The starting design is a nanobody of 124 residues that rests two of its loops, CDR2 and CDR3, against helices and loops of the putative repressor LexA from Ligilactobacillus equi. None of the binders here has been made or tested, so all structures and binding effects are predictions.

The target sequence: MDYAEHVKSSVAKYLAKHLAESNMTINAMAKDMNAKGYLIRPTTLANYFNGATMVPGSNALMIADYCGTSVDELLGAYVE

The starting nanobody: QVKLEESGGGLVQAGGSLRLSCAASERTSGIIAMAWFRQAPGAEREFVAVIIWNNGVAYYADSVKGRFTISRDNAKVTVYLQMNNLKREDTAVYFCAVMVRDSVLTRPESYDYWGQGTQVTVSS

Computed backbone of the complex, before any changes:
Amino acid sequence: MDYAEHVKSSVAKYLAKHLAESNMTINAMAKDMNAKGYLIRPTTLANYFNGATMVPGSNALMIADYCGTSVDELLGAYVE
Amino acid sequence: QVKLEESGGGLVQAGGSLRLSCAASERTSGIIAMAWFRQAPGAEREFVAVIIWNNGVAYYADSVKGRFTISRDNAKVTVYLQMNNLKREDTAVYFCAVMVRDSVLTRPESYDYWGQGTQVTVSS
Repeated sequence: MDYAEHVKSSVAKYLAKHLAESNMTINAMAKDMNAKGYLIRPTTLANYFNGATMVPGSNALMIADYCGTSVDELLGAYVE
Repeated sequence: QVKLEESGGGLVQAGGSLRLSCAASERTSGIIAMAWFRQAPGAEREFVAVIIWNNGVAYYADSVKGRFTISRDNAKVTVYLQMNNLKREDTAVYFCAVMVRDSVLTRPESYDYWGQGTQVTVSS
């Protein structure tokens, strides 16, 4: 397994699902995160959405906490 | 400016399969996503599936999850919808759409360019 590509894909998939279910744009999600004390730039979130960059562990914790999910679900630990 | 051409619609028996294609006739940079929507007579346009262009990640409406598969070919700037186990309630005109701005993935008003639609009719 290519763990880096797996994690990028899993985070991108989770973000697409979250944005679709919450009816948000990437920019709106970043603004809502910042308003709630989860500091993230819209461009950083967009890169994760596109699978372009690896999420550092701190951002993984922050995004999981914001979305109300586990780091394991976000990073794809349980994909069979 | 993106011109979209759908194909692959038709009449099929319940339980059958169809594959829709939608080709962009001109390349535009900045495609964020391509999606399929459908509209039954007297209904509003309904989200079916979206594929994120850069990474191929897909998201589906609950009503089609597990039966439909969206895919893309980046070189041909083409999106596909494989529709399996078709039901009568899948009867609609299916539209291809392109998003070029950060917007809501599931809303028709979020898509900047649209095809003319292809009819899918599922008979019992």

Residues are numbered sequentially along each chain, without an antibody numbering scheme. In CDR2, I52 touches the target's F49, while N54 and N55 meet its N50. V57 and Y59 lie along the target helix running through A12 to A20. In CDR3, D102 and V104 cover the target stretch from N23 to N27, and L105 and T106 reach back to that helix.

Each variant is built on the best design so far, called the parent, and compared with it.

## N54S and N55Q

Can the binder's paired asparagines become serine and glutamine? Both touch the target's N50. N54 hydrogen bonds to it, and N55 bonds to the backbone of F49 and N50.

The variant ranks far worse and has no reliable pose. Changing the reach of both polar groups may upset their fit, but the two effects cannot be separated.

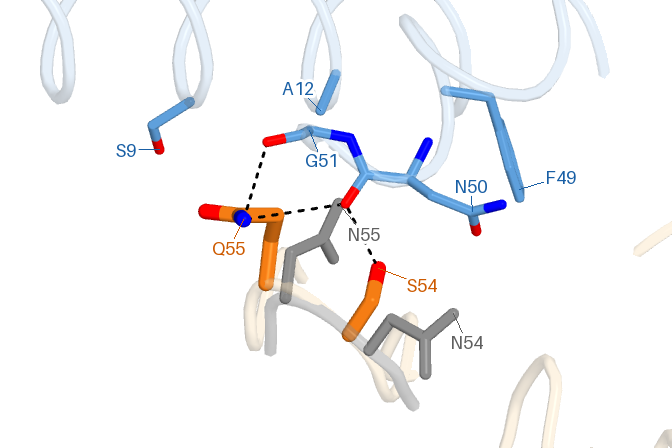
N54S and N55Q near the target's F49, N50 and G51, with old side chains gray, new ones orange and target residues blue. Dashes in these pictures mark polar contacts in a single prediction; some don't hold up in repeat predictions, and the text doesn't count them.

## N54W and D102W

What about a tryptophan in each loop? N54W replaces a partner of the target's N50. D102W replaces an aspartate that lies against the target's T25 and I26 and hydrogen bonds to the backbone of I26 and N27.

Predicted binding is much worse, and the model cannot place the binder with confidence. Either bulky ring could be responsible.

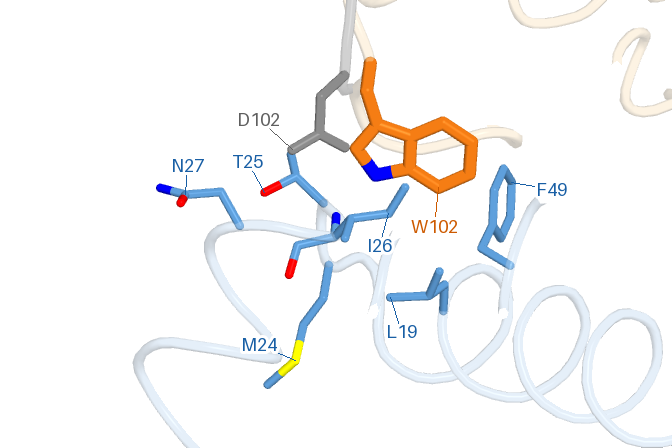
D102W beside the target's T25, I26 and N27, with the variant laid onto the parent's pose.

## N54W

How does N54W fare alone, with only the asparagine beside the target's N50 replaced?

It is expected to be a far weaker binder, again without a trustworthy pose. This mutation is damaging by itself, perhaps because the indole is too large for the site.

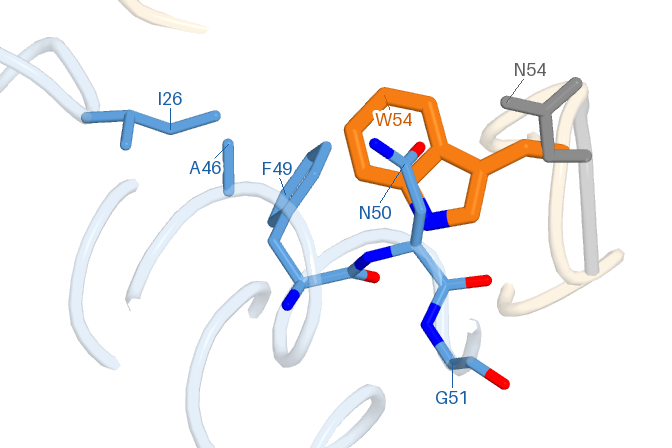
N54W near the target's F49 and N50, with the variant overlaid on the parent's pose.

## Y59H and V104T

Will the interface take two more polar side chains? The binder's Y59 lies against the target's K17 and A20, and V104 against its N23 and M24.

The pair ranks far below the parent. H59 keeps A20 but loses K17, T104 keeps both of valine's partners, and the binder's L105 gains A20. The smaller ring may cover the helix less well, though threonine's hydroxyl could also carry a cost.

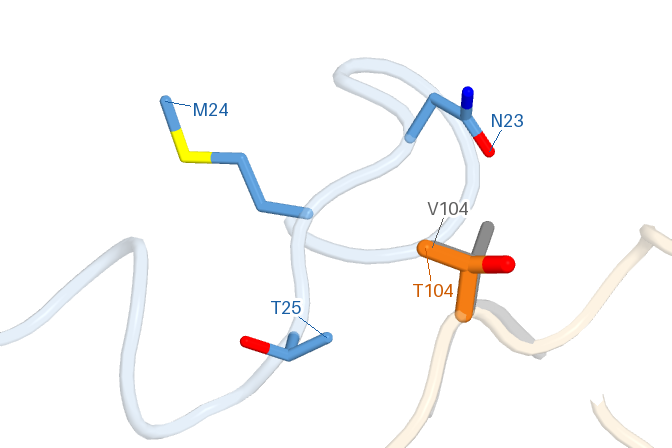
V104T beside the target's N23, M24 and T25.

## D102F

Could phenylalanine stand in for D102, which touches the target's T25 and bonds to the backbone of I26 and N27?

This variant is predicted to bind far worse, and its placement is uncertain. I26 and N27 lie at the start of a helix, where exposed backbone NH groups typically welcome a carboxylate. A phenyl ring cannot play that part, which probably explains the drop.

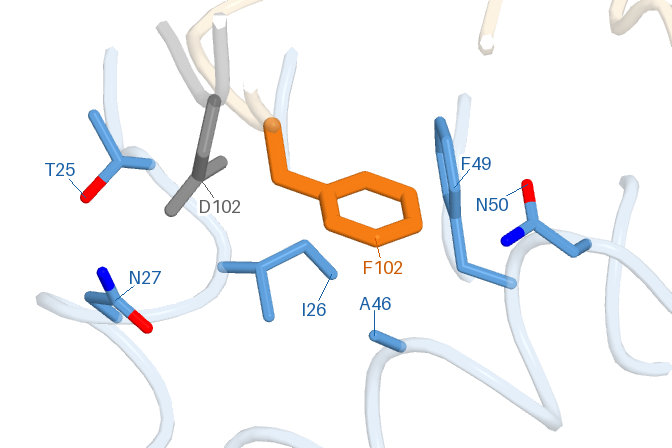
D102F near the target's T25, I26 and N27.

## Y59W and V104P

What happens with a larger ring at Y59, over the target's K17 and A20, and a proline at V104, beside its N23 and M24?

The ranking falls steeply, and no dependable pose emerges. Tryptophan might crowd the helix, or proline might distort CDR3.

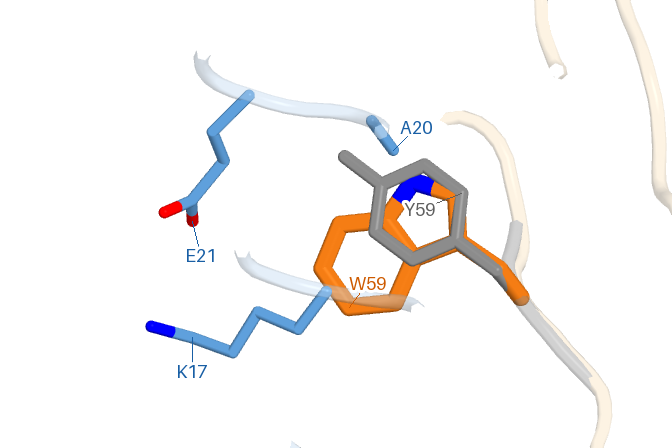
Y59W alongside the target's K17, A20 and E21.

## V104S

Can a small serine take over from V104 against the target's N23 and M24?

The result is expected to be a much weaker binder. S104 keeps N23 but loses M24, while the binder's R107 picks up N23. Valine's branched, nonpolar shape seems to suit this spot, which would also fit the earlier threonine variant.

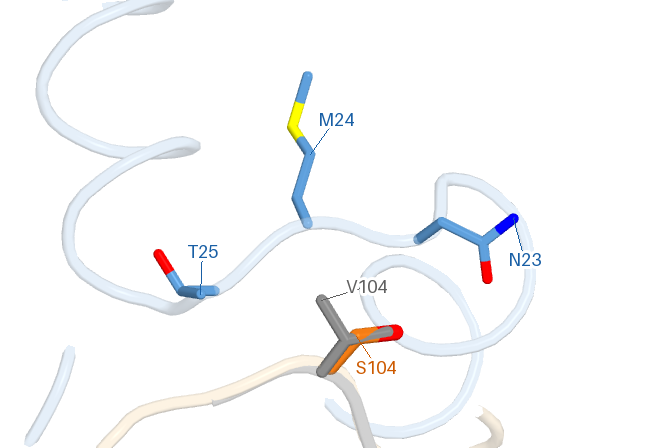
V104S next to the target's N23, M24 and T25.

## L105Y

How does tyrosine compare with L105, which bridges the target's A16 and F49?

It ranks far worse. Y105 touches F49 but no longer A16, and the binder's N54 loses its hydrogen bond to N50. A long, flat ring apparently fits between the two surfaces less well than leucine does.

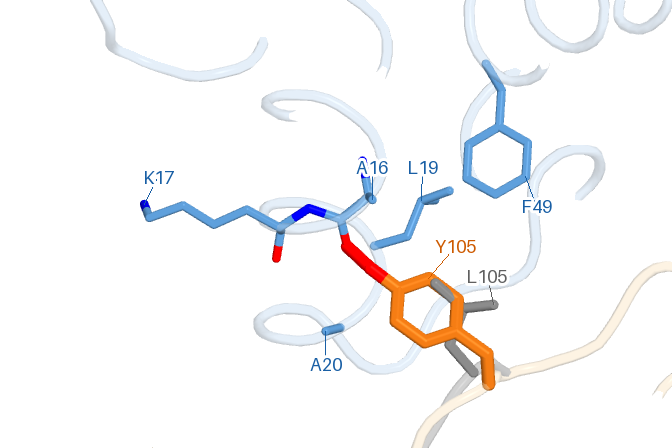
L105Y among the target's A16, L19, A20 and F49.

## N55L and V100L

What do two leucines bring? The binder's N55 touches the target's N50 and bonds to the backbone of F49 and N50, while V100 has no consistent target contact.

This variant is predicted to bind better and becomes the parent. L55 lies against N50 and G51, and L100 still makes no lasting contact. Elsewhere, the binder's I52 gains A16 and V57 gains S9.

The hydrogen bonds from both N54 and N55 are gone, so broader nonpolar packing may more than repay their loss. L55 is the visible candidate, but L100 could help by shaping CDR3, and neither is tried alone.

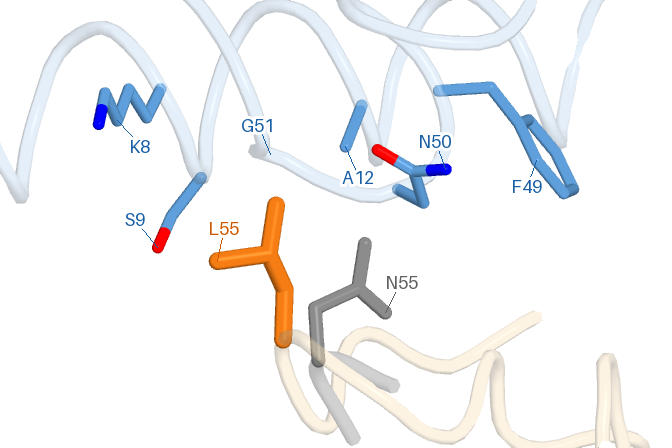
N55L near the target's F49, N50 and G51.

## S103G

Does it matter if the binder's S103, which only grazes the target's M24 and T25, loses its side chain?

The glycine variant ranks better, and S103G is carried forward. G103 brushes the same two residues, so contacts do not explain the gain. Glycine may allow a more comfortable turn between D102 and V104.

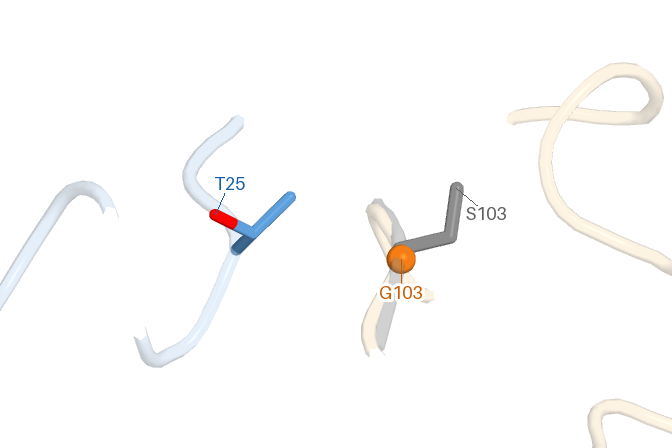
S103G beside the target's T25.

## D102Y

Can tyrosine, with its hydroxyl, replace D102 at the target's I26 and N27 backbone?

Binding is predicted to be far worse than the parent's, with no settled pose. The hydroxyl is uncharged and probably too far out to reproduce aspartate's bonds.

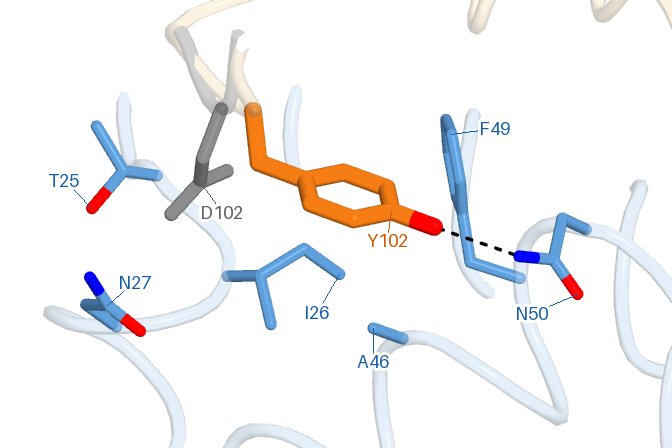
D102Y near the target's T25, I26 and N27.

## V57S and V104W

What if one valine shrinks and another grows? The binder's V57 now touches the target's S9, A12 and K13, while V104 meets N23 and M24.

Together the mutations rank much worse and leave the pose unresolved. Serine may give up useful packing and tryptophan may be too bulky, but their shares are unknown.

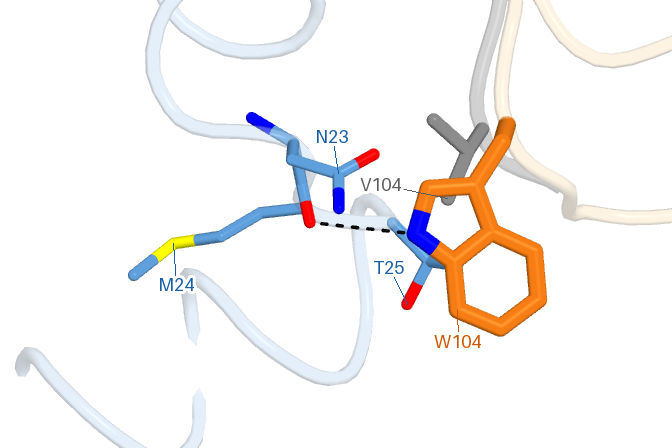
V104W by the target's N23, M24 and T25.

## D102H

Would histidine, a smaller polar ring, serve where D102 bonds to the target's I26 and N27?

A far weaker binder is expected, and the model offers no firm placement. Histidine can accept a hydrogen bond, but it lacks the charge and compact geometry that this site seems to need.

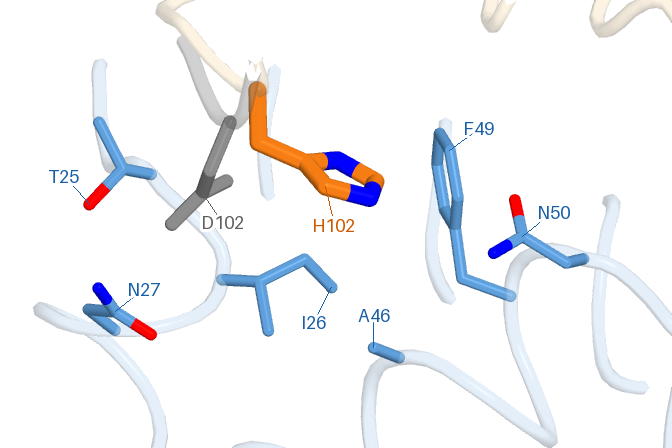
D102H close to the target's T25, I26 and N27.

## D102G

And what if D102's side chain is simply removed from its place by the target's T25, I26 and N27?

This too ranks far worse, without a reliable pose. Glycine has no side chain to clash, so bulk alone cannot explain the results at this position. Loss of the carboxylate is the common thread.

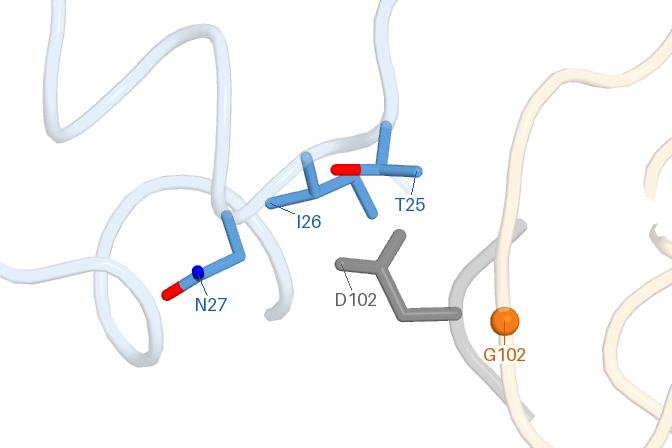
D102G by the target's T25, I26 and N27, with the variant placed on the parent's pose.

## L105P

Can proline fill the place of L105 between the target's A16 and F49?

The variant is predicted to bind much worse. P105 touches L19 instead of either partner. The binder's I52 shifts from A16 to A12, V57 loses A12, and V104 gains T25. As with tyrosine, the bridge between A16 and F49 is lost, which is a likely cause.

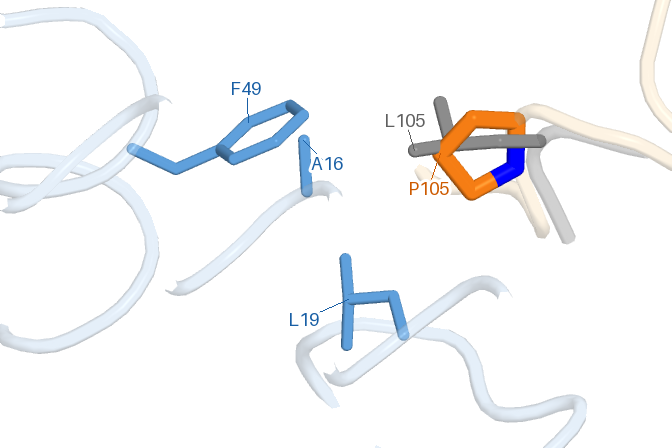
L105P near the target's A16, L19 and F49.

## G103W

Would tryptophan make more of position 103, where the binder's glycine just skims the target's M24 and T25?

It ranks far lower, and the binder's position becomes uncertain. With glycine ahead of serine and tryptophan well behind, this turn appears to favor minimal bulk or a flexible backbone.

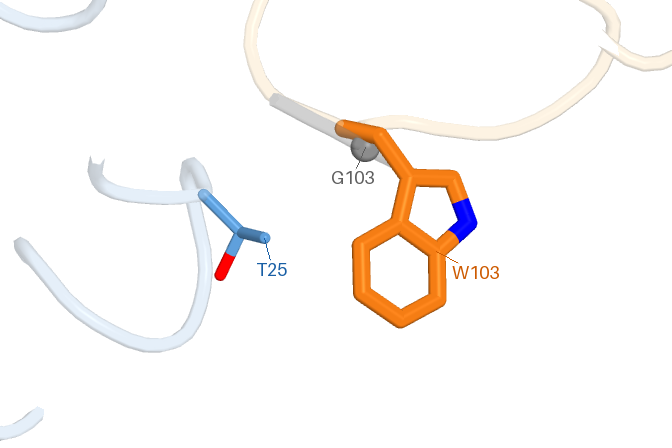
G103W next to the target's T25.

## A33V

What does valine do in CDR1, where the binder's A33 has no regular contact with the target?

This variant is expected to be a stronger binder, and A33V is kept. V33 reaches the target's F49, and the neighboring I32 now does too. The binder's I52 trades A16 for A12, which V57 gives up. The two extra methyl groups probably help enclose F49's ring in nonpolar surface.

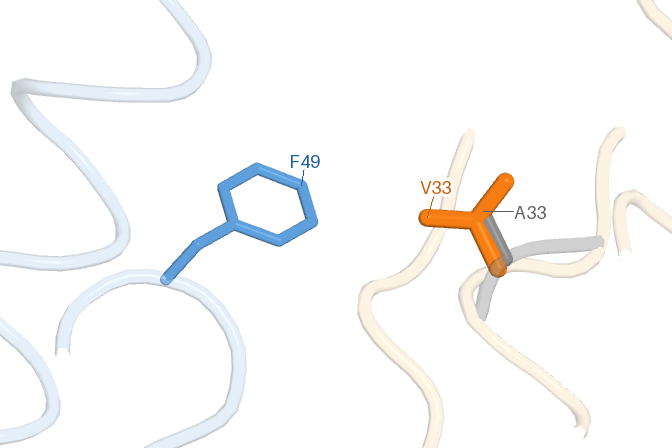
A33V beside the target's F49.

## What this target wants

The best design combines A33V, N55L, V100L and S103G. It ranks far better than the start, and its interface is predicted with confidence.

Its sequence: QVKLEESGGGLVQAGGSLRLSCAASERTSGIIVMAWFRQAPGAEREFVAVIIWNLGVAYYADSVKGRFTISRDNAKVTVYLQMNNLKREDTAVYFCAVMLRDGVLTRPESYDYWGQGTQVTVSS

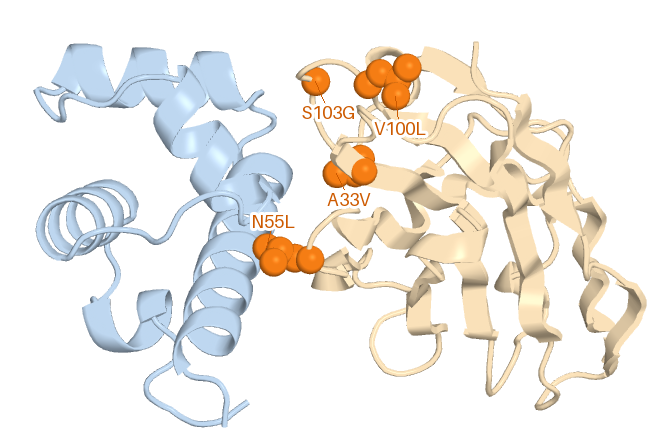
The final complex, with the target pale blue, the binder pale orange and side chains that differ from the start as orange spheres.

The predictions favor aspartate at binder position 102, bonded to the backbone of the target's I26 and N27. They also favor aliphatic side chains around the target's F49, supplied by I32, V33, I52 and L105, with leucine spanning across to A16. The CDR3 turn does best with glycine at 103 and valine at 104, against the target's N23 and M24.

Along the target's helix, the preferred design keeps V57 on S9 and K13, Y59 on K17 and A20, and T106 on A20. The evidence here is thinner, since 57 and 59 change only in pairs and 106 never changes. Near the target's N50, it keeps N54 and uses leucine at 55, a mutation supported only together with V100L.

The predictions argue against losing the carboxylate at 102, putting tryptophan at 54 or 103, shrinking 104 to serine, or placing tyrosine or proline at 105. They favor compact nonpolar packing around one well-placed charge.